Antibody Fv designs against a YqzH-like protein

The target is a YqzH-like protein from Bacillaceae.

Target sequence: MERNLVKKMIRNCFVQYQHNVESVPLSEEEYEKMAEEVSKVVAQDPASDVFDVVNDVVYEYLSKW

Starting Fv, with heavy chain (HC) and light chain (LC) each numbered sequentially: VH: QVQLVQSGAEVKKPGSSVKVSCKASGGSISDNFVSWVRQAPGQGLEWMGWILSRFGLTNYAQKFQGRVIITADESSNTAYMELNSLKSEDTAVYYCAKGPEKDEDNPDTTNDAEFEIWGQGTMVTVSS VL: DIVLTQTPLSLPVSLGDQASISCRSSQSLLKRYRHLSLHWYLQKPGQSPKLLIYKVSNRASGVPDRFSGSGSGTDFTLKISRVEAEDLGVYFCSQIYGLRSLTFGAGTKLELK

All structures here are computed, and effects on binding are inferred from those models rather than measured.

Trial 1 changes HC Phe55 to Tyr (CDR-H2), LC Tyr33 to Asp (CDR-L1) and LC Gly98 to Val (CDR-L3). It is predicted to bind about as tightly as the starting design, which remains the reference. HC Tyr55 keeps target Pro25 and Leu62 but loses Tyr61 and Trp65. LC Asp33 gives up the ring's contacts with target Val41, Asp56 and Val57, while LC Val98 settles against target Tyr59, possibly compensating.

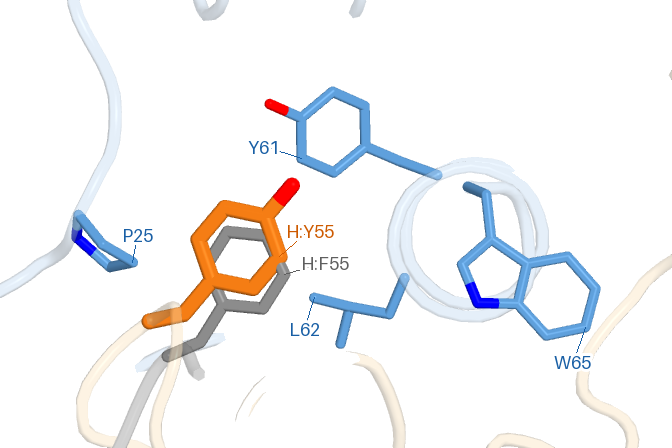
HC Phe55 to Tyr, with the old side chain gray, the new one orange, and target Pro25, Tyr61, Leu62 and Trp65 blue. Each close-up shows one of several predicted models, with close polar atoms joined by dashes; the text counts only contacts that most of the models share.

Trial 2 combines HC Ala113 to Leu (CDR-H3), LC Arg32 to Ser (CDR-L1) and LC Ile96 to Asp (CDR-L3). A weaker binder is expected. The model cannot place it reliably, so explanations rest on the old contacts. Serine cannot replace LC Arg32's salt bridge to target Asp56, and LC Asp96 puts a charge where isoleucine grazed target Tyr59. HC Ala113 had no steady contact.

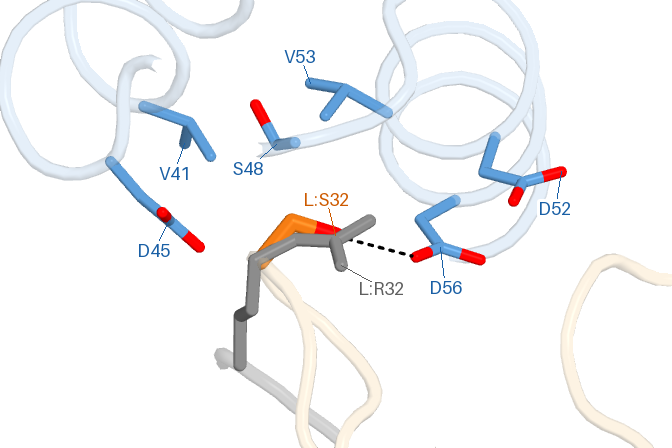
LC Arg32 to Ser, with target Val41, Asp52 and Asp56.

Trial 3 changes HC Asp31 to Thr (CDR-H1), HC Phe55 to Leu and HC Asn111 to Gly (CDR-H3). Predicted binding is essentially unchanged. HC Thr31 only brushes target Trp65, as aspartate did. The smaller HC Leu55 retains just target Pro25, and the backbone hydrogen bond from HC 111 to target Tyr59 disappears. The lost contacts seem dispensable in this pose.

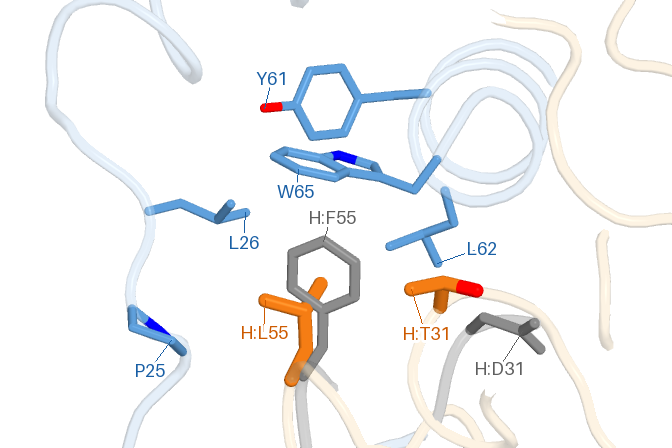
HC Phe55 to Leu and HC Asp31 to Thr, with target Pro25, Leu62 and Trp65.

Trial 4 makes HC Phe55 to Lys, LC Arg34 to His (CDR-L1) and LC Arg100 to Lys (CDR-L3). It is expected to bind on a par with the reference. HC Lys55 still lies against target Tyr61 and Leu62, presumably through its hydrocarbon stem. LC His34 loses arginine's contact with target Tyr59, but LC Lys100, previously peripheral, hydrogen-bonds to target Gln16 and touches Tyr17. Gains and losses may cancel.

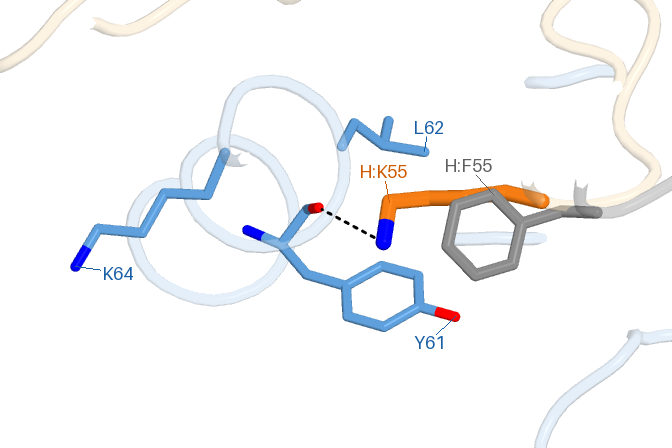
HC Phe55 to Lys, with target Tyr61, Leu62 and Lys64, the old binder laid onto the new pose.

Trial 5 brings HC Asn32 to Gly (CDR-H1), HC Asn111 to Gly and LC Tyr33 to Phe. The prediction shows no real change in binding. LC Phe33 loses steady contact with the target, and HC Gly111 lacks the bond to target Tyr59. In possible compensation, the HC Gly32 backbone and HC Lys102 form hydrogen bonds to the backbone of target Trp65 and Ser63, respectively.

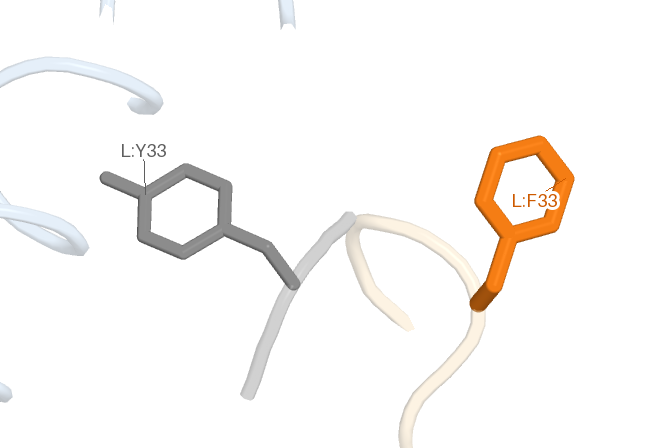
LC Tyr33 to Phe, the old binder laid onto the new pose, with no target residue close enough to draw.

Trial 6 changes HC Asn59 to Ala (CDR-H2), LC Tyr33 to Trp and LC Leu99 to Tyr (CDR-L3). This design is predicted to bind more tightly and becomes the reference, carrying all three edits forward. The pose shifts, and HC Ala59 gives up target Tyr17. LC Trp33, a broad ring with a hydrogen-bond donor, bonds to target Glu37 and covers Asp56, Val57 and Glu60. LC Tyr99 keeps leucine's contact with target Tyr59, adds Asn55, and hydrogen-bonds to Asp52 and, through its backbone, Asp56. Both rings plausibly suit this acidic, partly nonpolar surface, though neither edit is isolated.

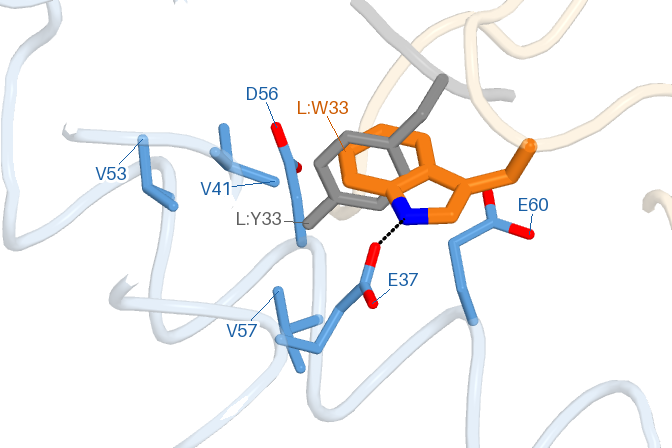
LC Tyr33 to Trp, with target Glu37, Asp56, Val57 and Glu60.

Trial 7 makes HC Ile51 to Val (CDR-H2), HC Phe55 to Ile and HC Lys102 to Arg (CDR-H3). It is predicted to bind more weakly, and its placement is uncertain. In the reference, HC Ile51 meets target Tyr17, HC Phe55 spans target Phe14, Pro25, Leu26 and Leu62, and HC Lys102 rests on target Trp65. The smaller side chains at HC 51 and 55 may fill these nonpolar sites less well.

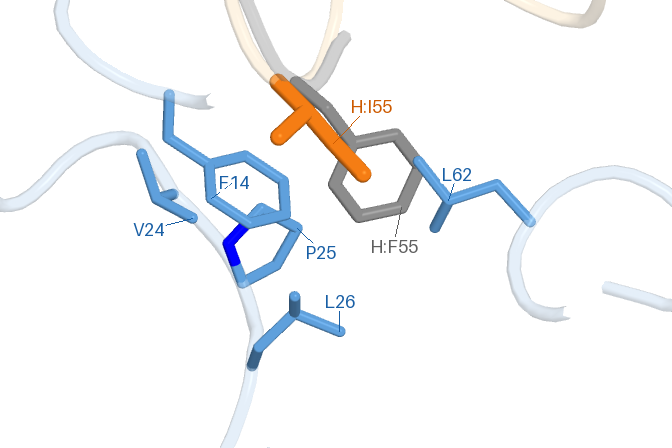
HC Phe55 to Ile, with target Phe14, Pro25, Leu26 and Leu62, the variant laid onto the reference pose.

Trial 8 changes HC Glu104 to Tyr (CDR-H3), LC Trp33 to Tyr and LC Tyr99 to Leu. The result is expected to be a weaker binder. In a shifted pose, HC Tyr104 gains contact with target Trp65, and CDR-H2 closes on target Tyr17. However, LC Tyr33 loses the hydrogen bond to target Glu37 and the contact with Glu60, and LC Leu99 touches target Tyr17 and Tyr59 without tyrosine's hydrogen bonds. These losses may outweigh the gains.

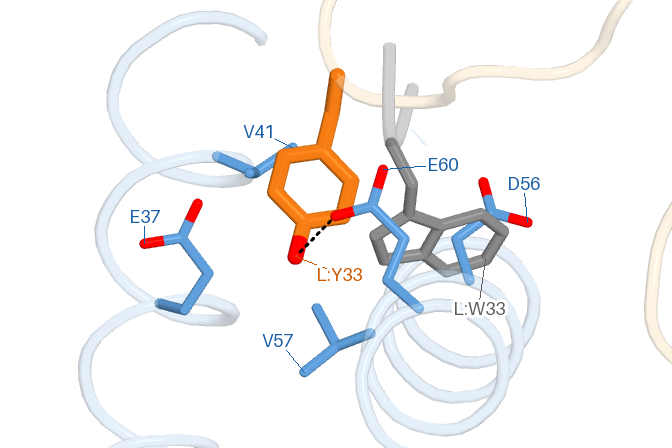
LC Trp33 to Tyr, with target Glu37, Val41, Asp56 and Glu60, the old binder laid onto the new pose.

Trial 9 combines HC Ile51 to Val, HC Asn111 to Asp and LC Tyr99 to Val. A much weaker binder is expected. No dependable pose emerges. Short, branched valine probably cannot span target Asp52, Asn55, Asp56 and Tyr59 as LC Tyr99 did. HC Asp111 also adds negative charge near an acidic target, at a position whose backbone bonded to target Ser63.

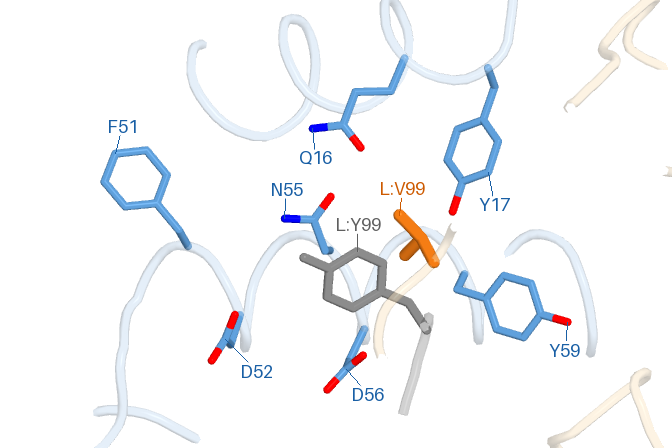
LC Tyr99 to Val, with target Asp52, Asn55, Asp56 and Tyr59.

Trial 10 makes HC Asp103 to Tyr and HC Pro107 to Gly (both CDR-H3), plus LC Ile96 to Met. Predicted binding is far weaker. The docking is unresolved, and the old contacts explain little: HC Asp103 had no steady partner, HC Pro107 skimmed target Lys64, and LC Ile96 lay against target Tyr59. Replacing rigid proline with glycine might loosen the loop.

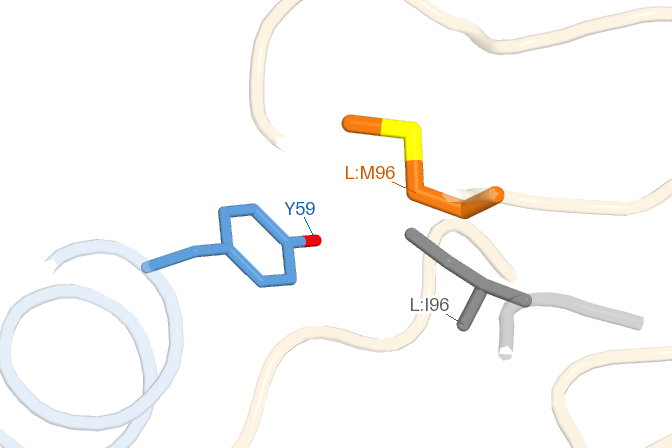
LC Ile96 to Met, with target Tyr59.

Trial 11 changes LC Arg32 to Tyr, LC Trp33 to Phe and LC Tyr99 to Phe. The design is predicted to bind much more weakly and has no reliable placement. Phenylalanine keeps a ring at both positions but cannot make the side-chain hydrogen bonds to target Glu37 and Asp52. Losing LC Arg32, which touched target Val41, also removes a positive charge. Ring bulk alone seems insufficient here.

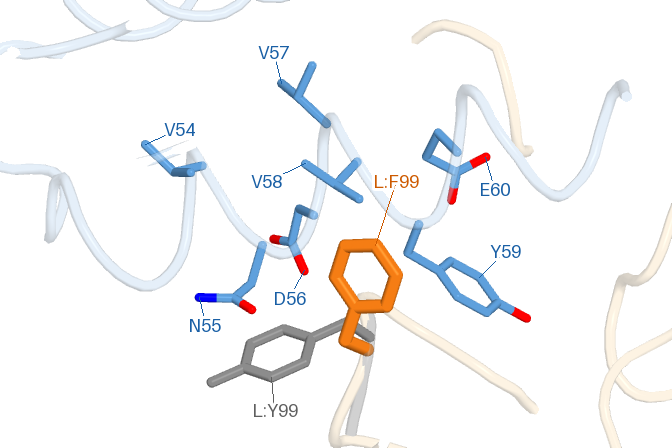
LC Tyr99 to Phe, with target Asn55, Asp56 and Tyr59, the variant laid onto the reference pose.

Trial 12 brings HC Phe33 to Met (CDR-H1), HC Glu104 to Met and LC Ile96 to Val. It is expected to be a weaker binder. With the new pose in doubt, one possibility is that flexible methionine fits target Tyr59, Leu62 and Ser63 less well than the flat HC Phe33 ring. LC Val96 also offers target Tyr59 less surface, while HC Glu104 had no stable contact to lose.

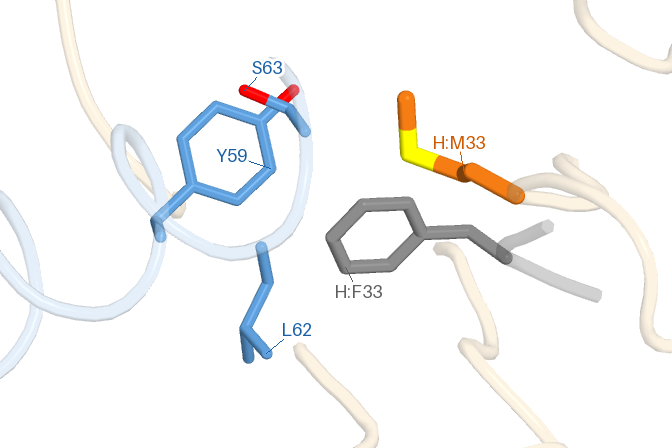
HC Phe33 to Met, with target Tyr59, Leu62 and Ser63.

Trial 13 edits CDR-H2 with HC Trp50 to Val, HC Ile51 to Leu and HC Arg54 to Ile. The prediction is for far weaker binding, with no settled pose. HC Trp50 lay against target Tyr59, and removing so large a ring could leave a cavity or disturb the Fv itself. HC Leu51 reshapes a side chain that touched target Tyr17, whereas HC Arg54 only grazed target Pro25.

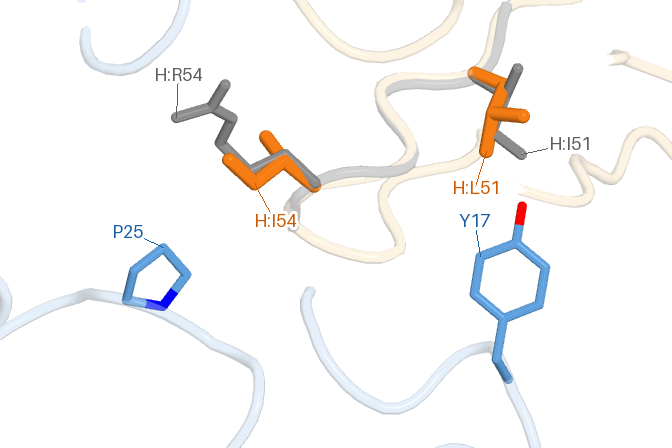
HC Arg54 to Ile and HC Ile51 to Leu, with target Tyr17 and Pro25, the variant laid onto the reference pose.

Trial 14 changes LC Lys31 to Ile (CDR-L1), LC Arg34 to Ser and LC Tyr99 to Asn. It is predicted to bind more weakly, and the model leaves its position unclear. LC Lys31 brushed target Glu60 and LC Arg34 had no steady partner, but their charges may help attract the acidic surface. Small, polar LC Asn99 probably covers target Tyr59 poorly.

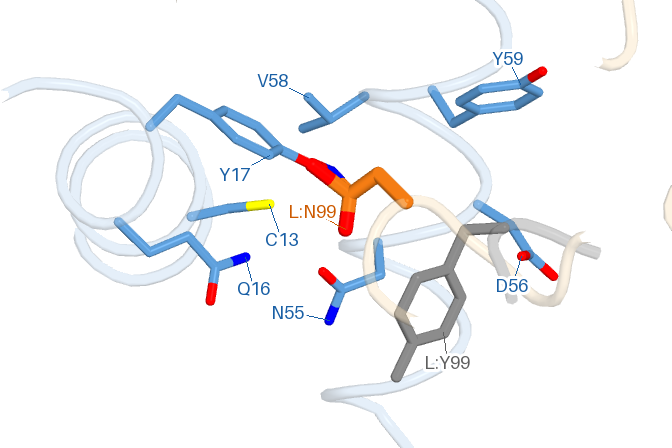
LC Tyr99 to Asn, with target Asn55, Asp56 and Tyr59.

Trial 15 combines HC Ile51 to Leu, LC Trp33 to Phe and LC Gly98 to Leu. A weaker binder is expected. The pose moves, and HC Leu51 leaves target Tyr17, though HC Trp50 and HC Leu57 take it up. LC Phe33 retains only target Asp56, losing Glu37, Val57 and Glu60. LC Leu98 reaches target Asn55, but neighboring LC Tyr99 loses its backbone bond to target Asp56. The light chain's reduced hold is a plausible cause.

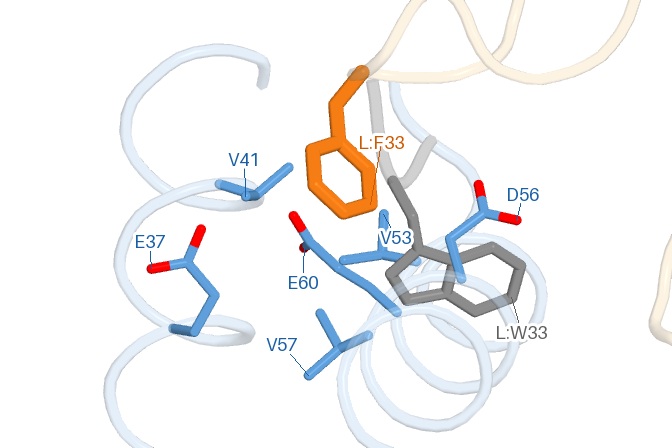
LC Trp33 to Phe, with target Glu37, Asp56, Val57 and Glu60, the old binder laid onto the new pose.

Trial 16 makes HC Phe55 to Lys, HC Asp103 to Tyr and HC Ala113 to Arg. It is predicted to bind more weakly and cannot be docked with confidence. HC Lys55 would bring charge to the nonpolar patch around target Phe14 and Leu62, but it was tolerated in trial 4. The cause may instead lie in CDR-H3, where bulky residues replace two with little or no target contact.

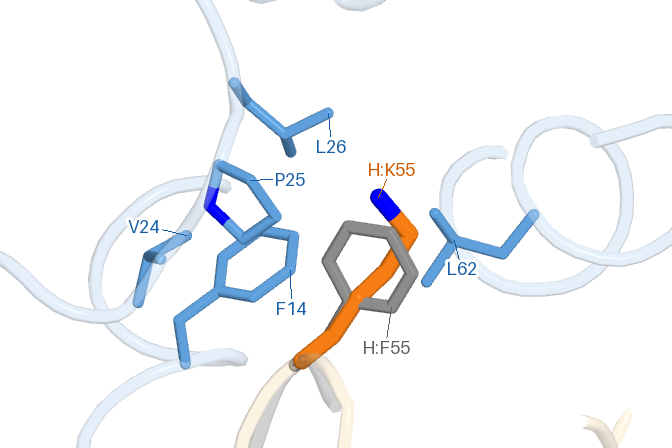
HC Phe55 to Lys, with target Phe14, Pro25, Leu26 and Leu62, the variant laid onto the reference pose.

Trial 17 changes HC Ala59 to Asn, HC Asp112 to Asn (CDR-H3) and LC Tyr99 to Leu. This design is expected to be a much stronger binder and becomes the reference. HC Asp112 sat close to the like charge of target Glu60, and neutral asparagine presumably relieves that repulsion while only brushing target Tyr59 and Ser63. The pose shifts: HC Asn59, Trp50 and Leu57 gather around target Tyr17, and HC Gly56 bonds backbone to backbone with target His19. LC Leu99 trades tyrosine's hydrogen bonds for a seat among target Tyr17, Asn55, Val58 and Tyr59, with a backbone bond to Asn55. Leucine here also featured in the predicted weaker binder of trial 8, so its value probably depends on the accompanying residues.

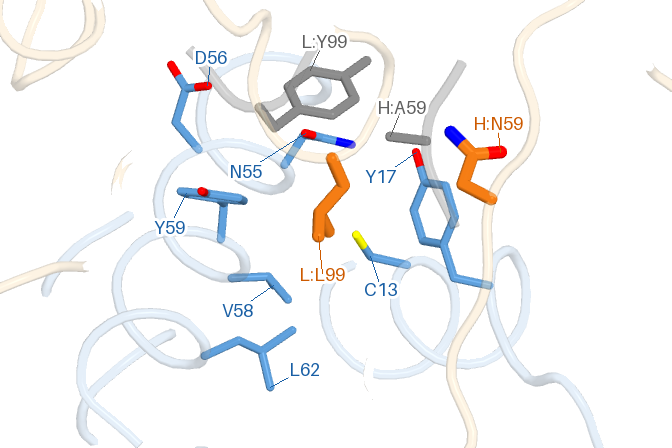
LC Tyr99 to Leu and HC Ala59 to Asn, with target Tyr17, Asn55, Val58 and Tyr59.

The trial 17 design is the best overall, predicted to bind far more tightly than the start, with a moderately confident interface. Because HC 59 and LC 99 have reverted, it differs from the start only by LC Tyr33 to Trp and HC Asp112 to Asn, whose separate contributions are unknown.

Final sequence: VH: QVQLVQSGAEVKKPGSSVKVSCKASGGSISDNFVSWVRQAPGQGLEWMGWILSRFGLTNYAQKFQGRVIITADESSNTAYMELNSLKSEDTAVYYCAKGPEKDEDNPDTTNNAEFEIWGQGTMVTVSS VL: DIVLTQTPLSLPVSLGDQASISCRSSQSLLKRWRHLSLHWYLQKPGQSPKLLIYKVSNRASGVPDRFSGSGSGTDFTLKISRVEAEDLGVYFCSQIYGLRSLTFGAGTKLELK

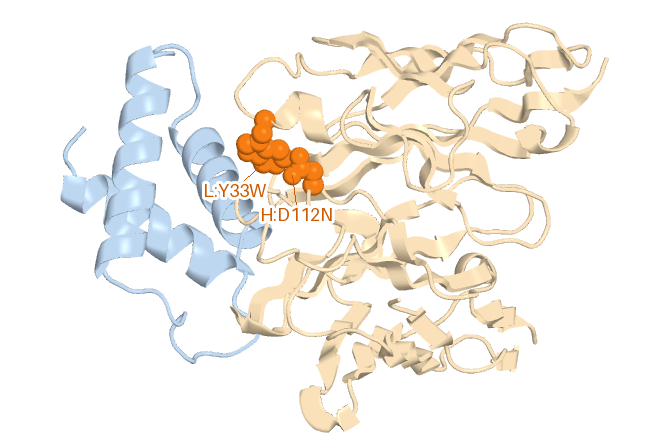
The final complex, with the target pale blue, the binder pale orange and side chains that differ from the start as orange spheres.

Against this target, the predictions favor nonpolar cover for Tyr17, Tyr59 and Leu62. HC Phe33 and LC Ile96 meet target Tyr59, HC Trp50, Leu57 and Asn59 surround target Tyr17, and LC Leu99 bridges both tyrosines. HC Phe33, Leu52, Phe55 and Leu57 cover target Leu62, with HC 55 accepting varied side chains in the starting pose. Backbone bonds from HC Gly56 and Thr58 to target His19 and Tyr17 secure this edge.

For the target's acidic residues, the predictions favor positive charges and hydrogen-bond donors. In the final model, LC Arg32 pairs with target Glu37 and Glu60, LC Arg34 with target Asp52 and Asp56, and LC Arg100 and Tyr97 bond to target Asp52. LC Trp33 covers target Asp56, Tyr59 and Glu60 and bonds to the Asp56 backbone, while HC 112 is favored neutral.

The predictions argue against negative charge near target Glu60, smaller rings in place of LC Trp33, short side chains at LC 99, and replacing HC Phe33, Trp50, Ile51 or LC Ile96. Each warning comes from edits made in combination, so none is established for a single position.